Mutating a minibinder against holo-[acyl-carrier-protein] synthase

The target was holo-[acyl-carrier-protein] synthase from an unclassified Oleiphilus.

Target sequence, possibly one domain of the protein: MTVKGIGNDLVEIQRIARSLERYGERFAKRILSPNEFDSFLESNRPDNFLAKRFAVKEAVSKALGTGVSQGITWHDIELAHSVSGQPVAVLHQKAKLKMEEMGAETIHISLSDESGLVSAFAVLS

Starting sequence of the 78-residue binder: MSESERKAIREMKKLAEAVIRGVRSGDIKKAKRFAKPLIKFLESAISNHSGPIARLFEAAKEFMEFLAKLLDEQEEEQ

Computed backbone of the complex, before any changes:
């Protein structure tokens, strides 16, 4: 098993909240896939919901070595949850292709939100 | 967050960036050398802080220990 990439991101929920206040749903739509956006609209904690997805997308894009660039979009990286409720990353399109090009078979993520801060880590192996 | 907590978060971020650079270099030994100080820092941060922020540090430490294990296995295969 070989580590192919790692990334992390730390996001202040309040900064996400200020962006939502300033730009409205357009900001959320830029970051969230259509499926994620539908869930965002139903969330009782929209700032937290968006901050978590933002942090995971950033951490995963860094693990890919690209950031959200080189044809990889915010929508190509989704945060989902397993049956047990564990956070999992799902990659689509060019993000999935990049993972395959790197020879990575698995993506592992850690996501925690505490004290108004979201911390995300990602490993491709 | 208290000033102590903010300082700890900044240090974790700094040390994590070093680990990331180590992994990107492809040098397994370098990546491991950067991961160890981060794990040690997180042990101290967990011990020196209580409440919600300590859980963030615990999650980070567990993930870094997982990474270190993967790097050990990778080194042994080379």
């Amino acid at each position: 098993m070989t580590v192919k990439g790692i990334g992390n991101d730390l996001v202040e929920i309040q900064r996400i909240a200020r962006s939502l206040e300033r730009y409205g749903e357009r900001f959320a739509k830029r970051i969230l896939s259509p499926n994620e956006f539908d869930s965002f609209l139903e969330s009782n904690r929209p700032d937290n919901f968006l901050a978590k997805r933002f942090a995971v997308k950033e951490a995963v894009s860094k693990a890919l070595g690209t950031g959200v660039s080189q044809g990889i979009t915010w929508h190509d990286i989704e945060l989902a949850h397993s049956v047990s409720g564990q956070p999992v990353a799902v990659l689509h399109q060019k993000a999935k292709l990049k993972m395959e090009e790197m020879g990575a078979e698995t993506i592992h993520i850690s996501l925690s939100d505490e004290s108004g801060l979201v911390s995300a880590f990602a490993v491709l192996s | 967050m208290s000033e102590s907590e903010r300082k700890a978060i900044r240090e974790m971020k700094k040390l994590a960036e070093a680990v990331i650079r180590g992994v990107r270099s492809g040098d397994i030994k370098k990546a491991k050398r950067f991961a160890k100080p981060l794990i040690k820092f997180l042990e101290s941060a967990i011990s020196n802080h209580s409440g919600p922020i300590a859980r963030l540090f615990e999650a980070a430490k567990e993930f870094m220990e997982f990474l270190a294990k993967l790097l050990d296995e990778q080194e042994e295969e080379q």

All structures and binding outcomes described here were predicted by a computational model rather than measured.

The first step, A59K in binder helix 3, was expected to enhance affinity greatly. Alanine had only grazed target S110 and S112, whereas the longer lysine lay against S112. Its hydrocarbon stem probably covered a stretch of strand that a methyl group could hardly reach. This variant became the parent sequence, the best design so far and the basis for further mutations.

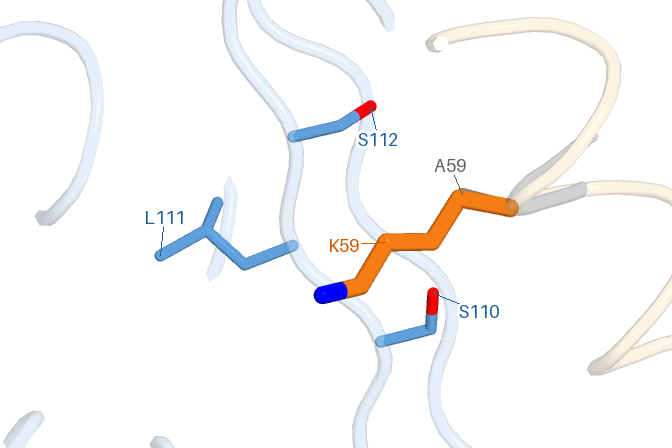
A59K beside target S110, L111 and S112, with the old side chain gray, the new one orange and target residues blue. In every panel, a dashed line is a polar contact in that particular model; a bond that most other predictions lack is treated as absent in the text.

With F66M, also in helix 3, the modelled interface deteriorated sharply. Both side chains rested against target H108, so no lost contact explained the drop. A flat ring may have suited the histidine better than a flexible chain did in this particular sequence. F66 was retained.

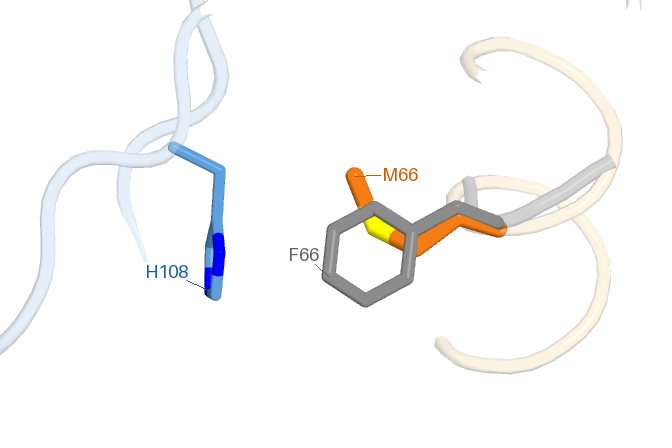
F66M next to target H108.

I9L in helix 1 was expected to reduce affinity and was discarded. Leucine kept the contact with target L117 and added target L10, while binder P52 reached target S115. However, binder M12 and K13 both lost their hold on L10. Moving a side-chain branch may thus have gained one contact at its neighbours' expense.

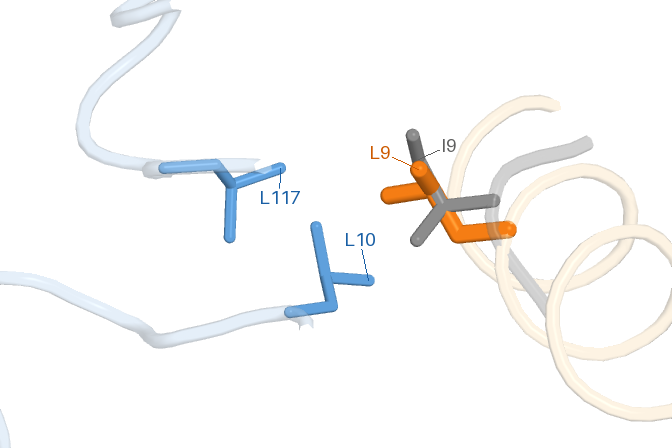
I9L with target L10 and L117.

I46V in helix 2 left predicted affinity about the same. Neither residue made lasting contact with the target, which probably made the missing methyl group unimportant. Binder K59 gained packing and a backbone hydrogen bond with target L111, to no evident benefit, and the parent sequence stood.

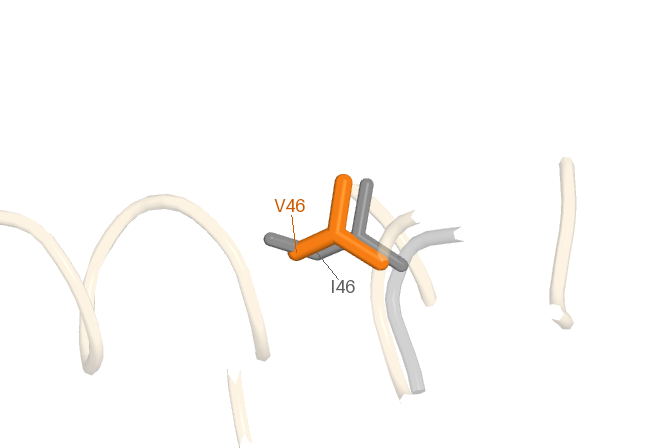
I46V, with no target residue close enough to draw.

The next step combined A8G and K13Q in helix 1 with P37K in helix 2, and the modelled interface improved. Lysine 13 had leaned on target L10, whereas glutamine hydrogen-bonded to target N8, a natural pairing of two amides. Positions 8 and 37 had no stable target contact before or after. Elsewhere, binder M1 and L67 picked up target L117 and I6, respectively, while binder M12 lost target L10 and binder L56 lost target L117. The hydrogen bond was a plausible contributor, but no mutation could be credited alone. All three joined A59K in the parent sequence.

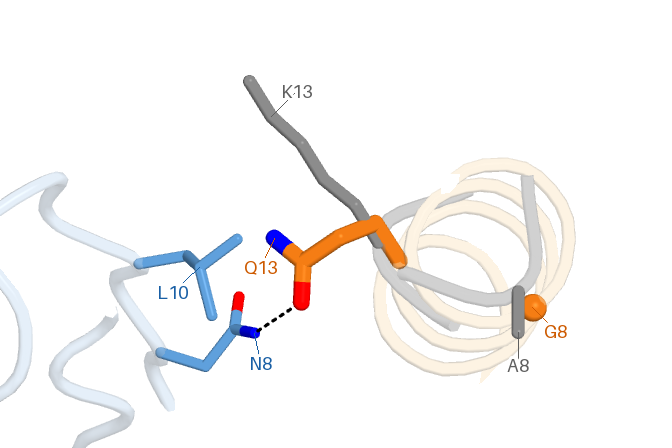
K13Q and A8G, shown with target N8 and L10.

R33K in helix 2 made no appreciable difference to expected affinity and was not kept. It exchanged one positive residue for another away from the interface. A new hydrogen bond from the binder's I53 backbone to target S115, and renewed contact between binder L56 and target L117, brought no clear advantage.

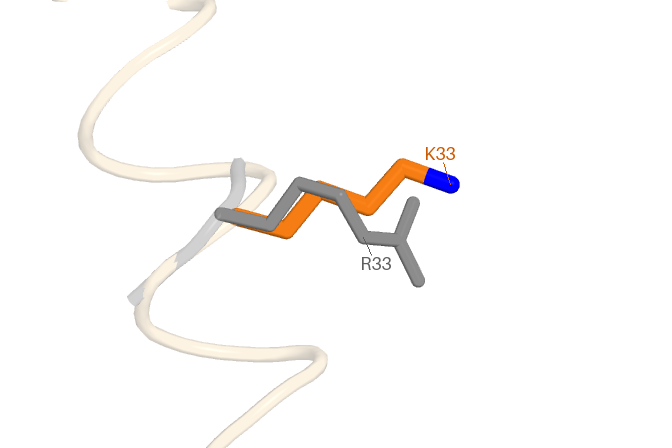
R33K, with no target residue within drawing range.

Together, P52A, I53L and F63L in helix 3 were expected to reduce affinity. Position 52 still met target E114, and position 53 stayed at the fringe. The larger change was at 63, where phenylalanine had spanned target H108, I109 and S110 on one strand and F121, A122 and V123 on another. Leucine reached only S110, F121 and V123. That smaller footprint was a likely cost, even though binder M12 and A16 gained contact with target F121. The parent sequence was unchanged.

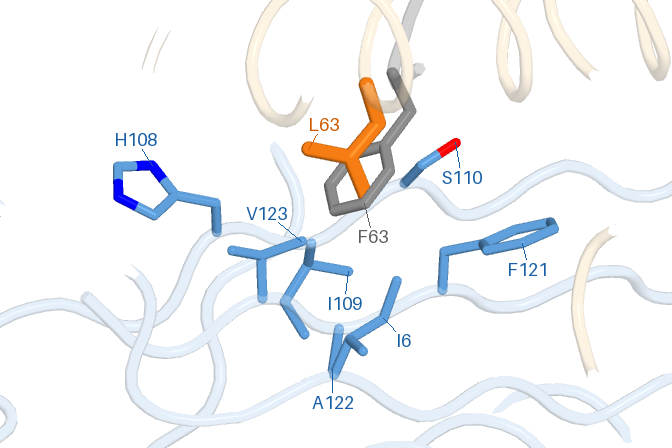
F63L among target H108, S110, F121 and V123.

Combining E43K in helix 2 with F66M and E77A in helix 3 left the modelled interface about as good as before, and none was adopted. Position 43 lay off the target, and alanine 77 gave up only a faint touch on target M1 and T2. Methionine 66 met target H108 and V123, as phenylalanine did in this parent. The contacts did not explain why F66M was tolerated here after faring so poorly alone; either its companions or the newer parent might have mattered.

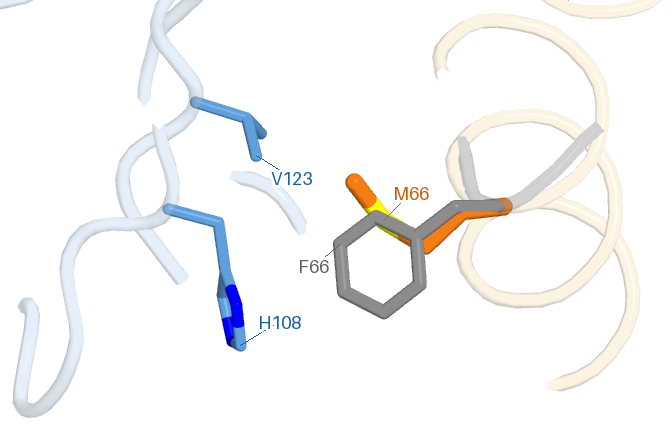
F66M alongside target H108 and V123.

The modelled interface deteriorated when R24P in helix 1 came with R55E and F66W in helix 3. Proline, which tends to disrupt helices, removed the hydrogen bond from binder R24 to the backbone of target K62. R55E replaced a salt bridge to target E114 with two negative charges side by side. Tryptophan 66 kept target H108 and V123, but binder Q13 lost its bond to target N8. With several plausible causes, the blame could not be divided, and the set was dropped.

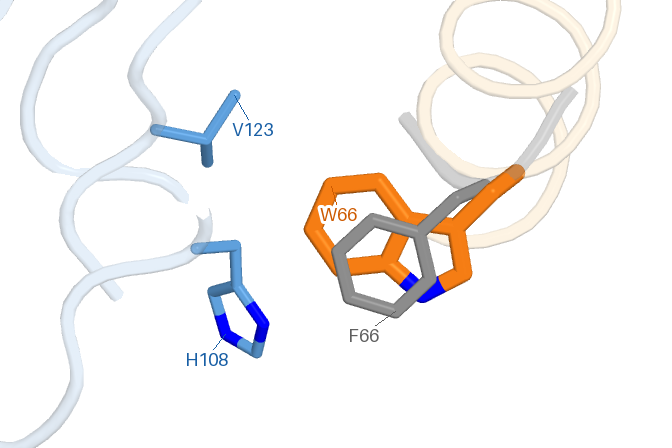
F66W with target H108 and V123.

On its own, F63Q in helix 3 was expected to reduce affinity. Glutamine hydrogen-bonded to target S110 and still touched F121, but let go of H108, I109, A122 and V123. Binder M1 and I9 also lost target L117, and the bond to target N8 disappeared. A polar bond apparently could not replace broad nonpolar coverage of the strands, so F63 stayed.

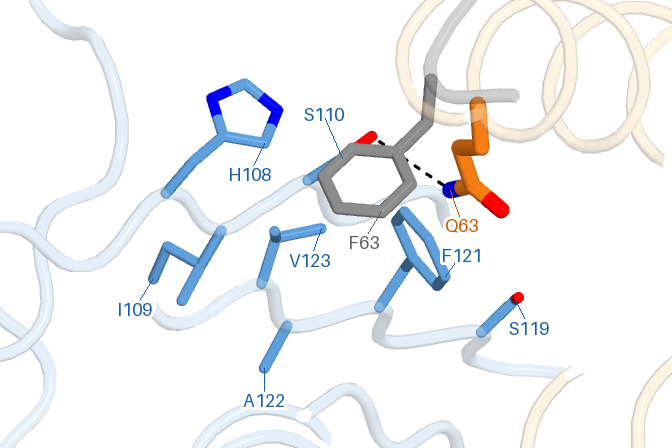
F63Q facing target H108, S110, F121 and V123.

Predicted affinity held roughly steady with L56I in helix 3. Isoleucine remained against target E114 and traded target S119 for L117, while binder F63 traded target I109 for I6. The site seemed to accept either aliphatic shape, and the parent sequence kept leucine.

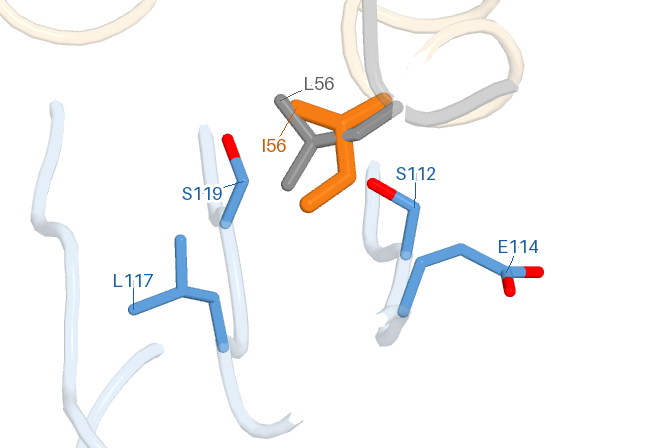
L56I near target S112, E114, L117 and S119.

I9W in helix 1, with F63V and L71D in helix 3, was expected to reduce affinity severely and was rejected. The binder could not be placed reliably, so only the old contacts offered clues. Tryptophan added bulk where isoleucine had met target L117, valine was probably too short to span the strands as F63 had, and aspartate put a charge where leucine had covered the nonpolar target V3.

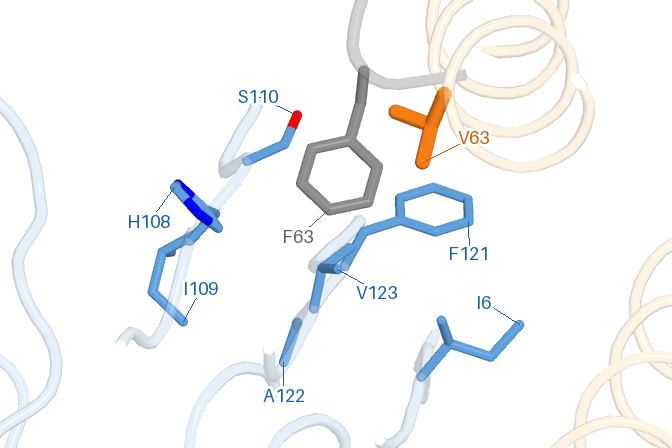
F63V, shown with target I6, H108, S110, F121 and V123.

The helix 3 mutations K59Q, F66Y and L70Q had little net effect on the modelled interface. Glutamine 59 preserved the contact with target S112 and hydrogen-bonded to target S110, suggesting that reach mattered more than charge there. Tyrosine 66 kept a ring against target H108 and V123, while glutamine 70 largely withdrew from target V3. Gains and losses may have cancelled, and the parent sequence remained.

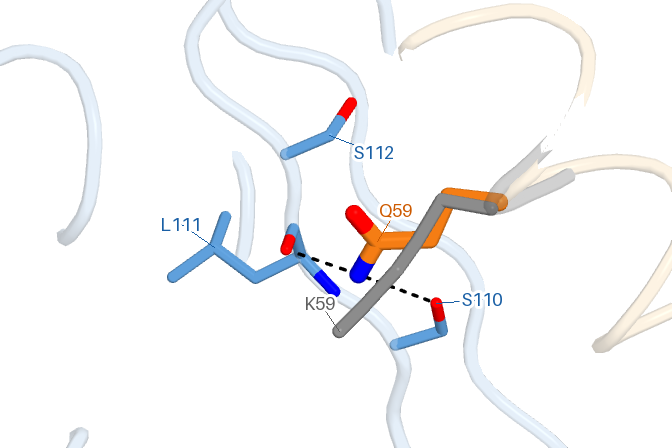
K59Q beside target S110, L111 and S112.

K59Q, F63M and E77V, all in helix 3, were together predicted to be about neutral for affinity and were not carried forward. Glutamine again met target S112, this time bonding to the backbone of target L111, and valine 77 stayed clear of the target. Methionine 63 lost target A122 and V123 but held H108, I109, S110 and F121. Its long nonpolar chain thus kept H108 and I109, which leucine and glutamine had both lost, perhaps explaining the tolerance.

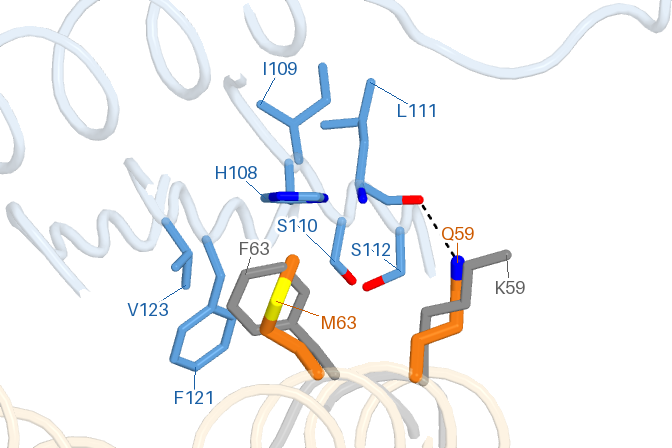
F63M and K59Q with target H108, S110, L111, S112 and F121.

After I9G in helix 1 plus L56H and E77V in helix 3, the modelled interface deteriorated greatly. Glycine 9 gave up target L117 and only brushed L10, and valine 77 again found no partner. Histidine 56, however, hydrogen-bonded to target S112 and S119 and to the backbone of target E114 and L117, while binder R6 formed a salt bridge with target E12. These gains did not account for the outcome. Glycine may have loosened helix 1, or burying a polar ring may have cost more than its bonds repaid. The variant was set aside.

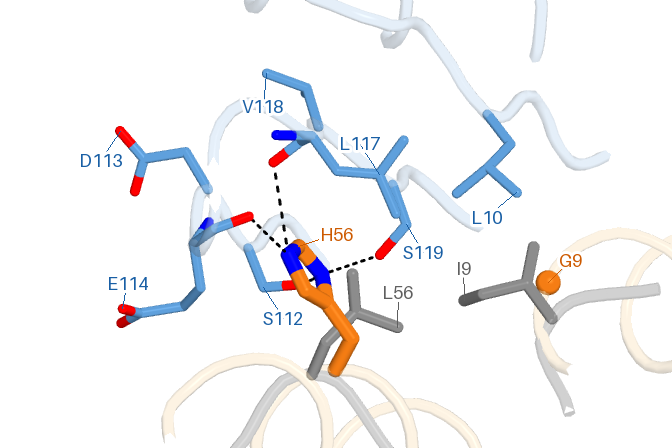
L56H and I9G with target L10, S112, E114, L117 and S119.

A step with M12A and R24F in helix 1 and L71G in helix 3 was expected to reduce affinity drastically, and it was not kept. No dependable binding arrangement emerged. In the parent, M12 had been marginal, but R24 had bonded to the backbone of target K62 and L71 had rested on target V3. A phenylalanine side chain cannot donate that bond and glycine has no side chain to pack, so two supports may have vanished at once.

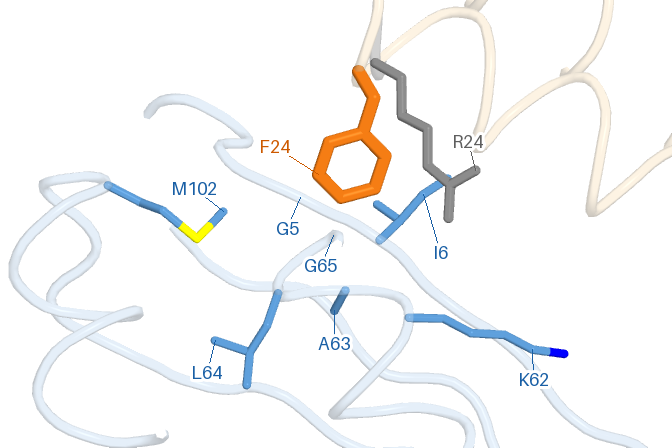
R24F, shown with target G5, I6 and K62.

Q74V, near the end of helix 3, caused the modelled interface to deteriorate. Valine still touched target T2, but its side chain could not make glutamine's hydrogen bond to the backbone of target V3. As no other contact changed, that bond was the likeliest reason, and Q74 was retained.

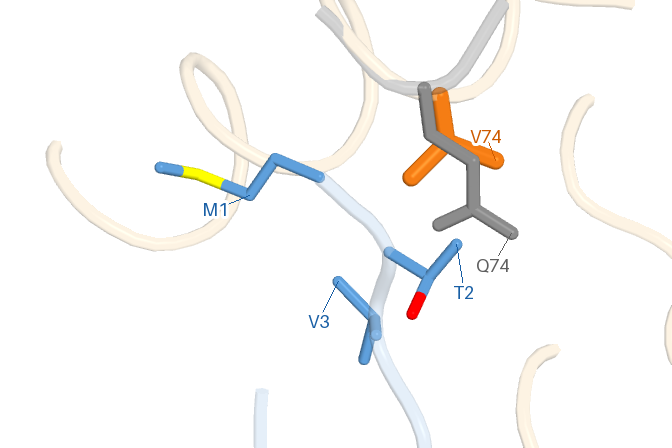
Q74V next to target M1, T2 and V3.

Q13Y in helix 1, joined by F66T and L67F in helix 3, was expected to reduce affinity steeply. Tyrosine 13 lay against target L10 instead of bonding to target N8, and the short threonine 66 lost target H108 and V123. Phenylalanine 67 added target V123 to V3 and I6, but binder M64 came away from target F121. The losses presumably outweighed the extra packing, and the parent sequence stood.

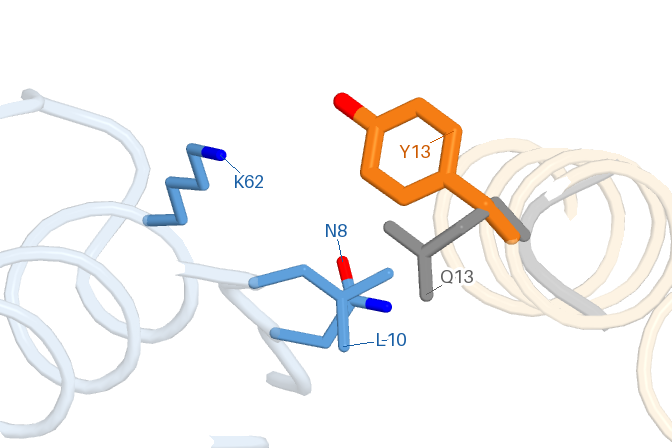
Q13Y with target N8, L10 and K62.

Expected affinity was essentially unchanged by E77Y at the tip of helix 3. Glutamate had only skimmed target M1 and T2, and tyrosine formed no lasting contact, so there was apparently little to gain or lose. The mutation was not adopted.

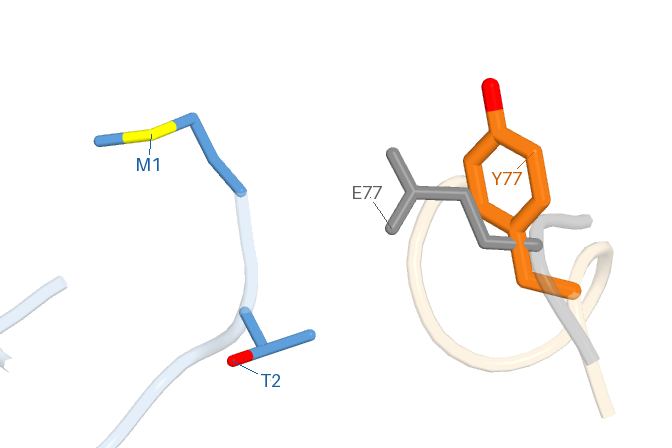
E77Y, shown with target M1 and T2.

The best design overall carried A8G, K13Q, P37K and A59K, which together were expected to enhance affinity greatly over the start. Its interface was predicted with confidence.

Final sequence: MSESERKGIREMQKLAEAVIRGVRSGDIKKAKRFAKKLIKFLESAISNHSGPIARLFEKAKEFMEFLAKLLDEQEEEQ

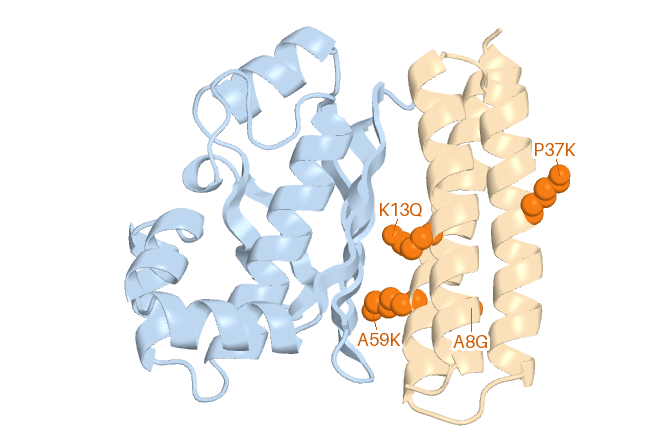
The whole final complex, with the target pale blue, the binder pale orange and side chains that differ from the start as orange spheres.

The predictions favored a binder that laid helices 1 and 3 across the target's strands. At the centre, binder position 63 called for a large nonpolar side chain over target H108, I109, S110 and F121, with phenylalanine reaching furthest and methionine tolerated in combination. Phenylalanine was also a safe choice at binder position 66, where tyrosine was tolerated in combination and methionine gave mixed results. Position 59 favored a side chain long enough to lie on target S112, the clearest single gain. Around these, the best design kept aliphatic residues at 9, 56, 67 and 71, along with packing from binder I20, V23, A60 and M64, which were never varied.

The favored polar residues on the binder were Q13 for target N8, R24 for the backbone of target K62, R55 for target E114 and Q74 for the backbone of target V3, although only Q74 was tested alone. The predictions argued against shorter or polar residues at 63, leucine at 9 and losing the hydrogen bond at 74. Less directly, combined mutations warned against a negative charge facing target E114, glycine or proline at helical contact positions, and stripping the nonpolar side chain from 71. Single mutations at binder positions 33, 46 and 77, off the interface or at its edge, offered no predicted gain.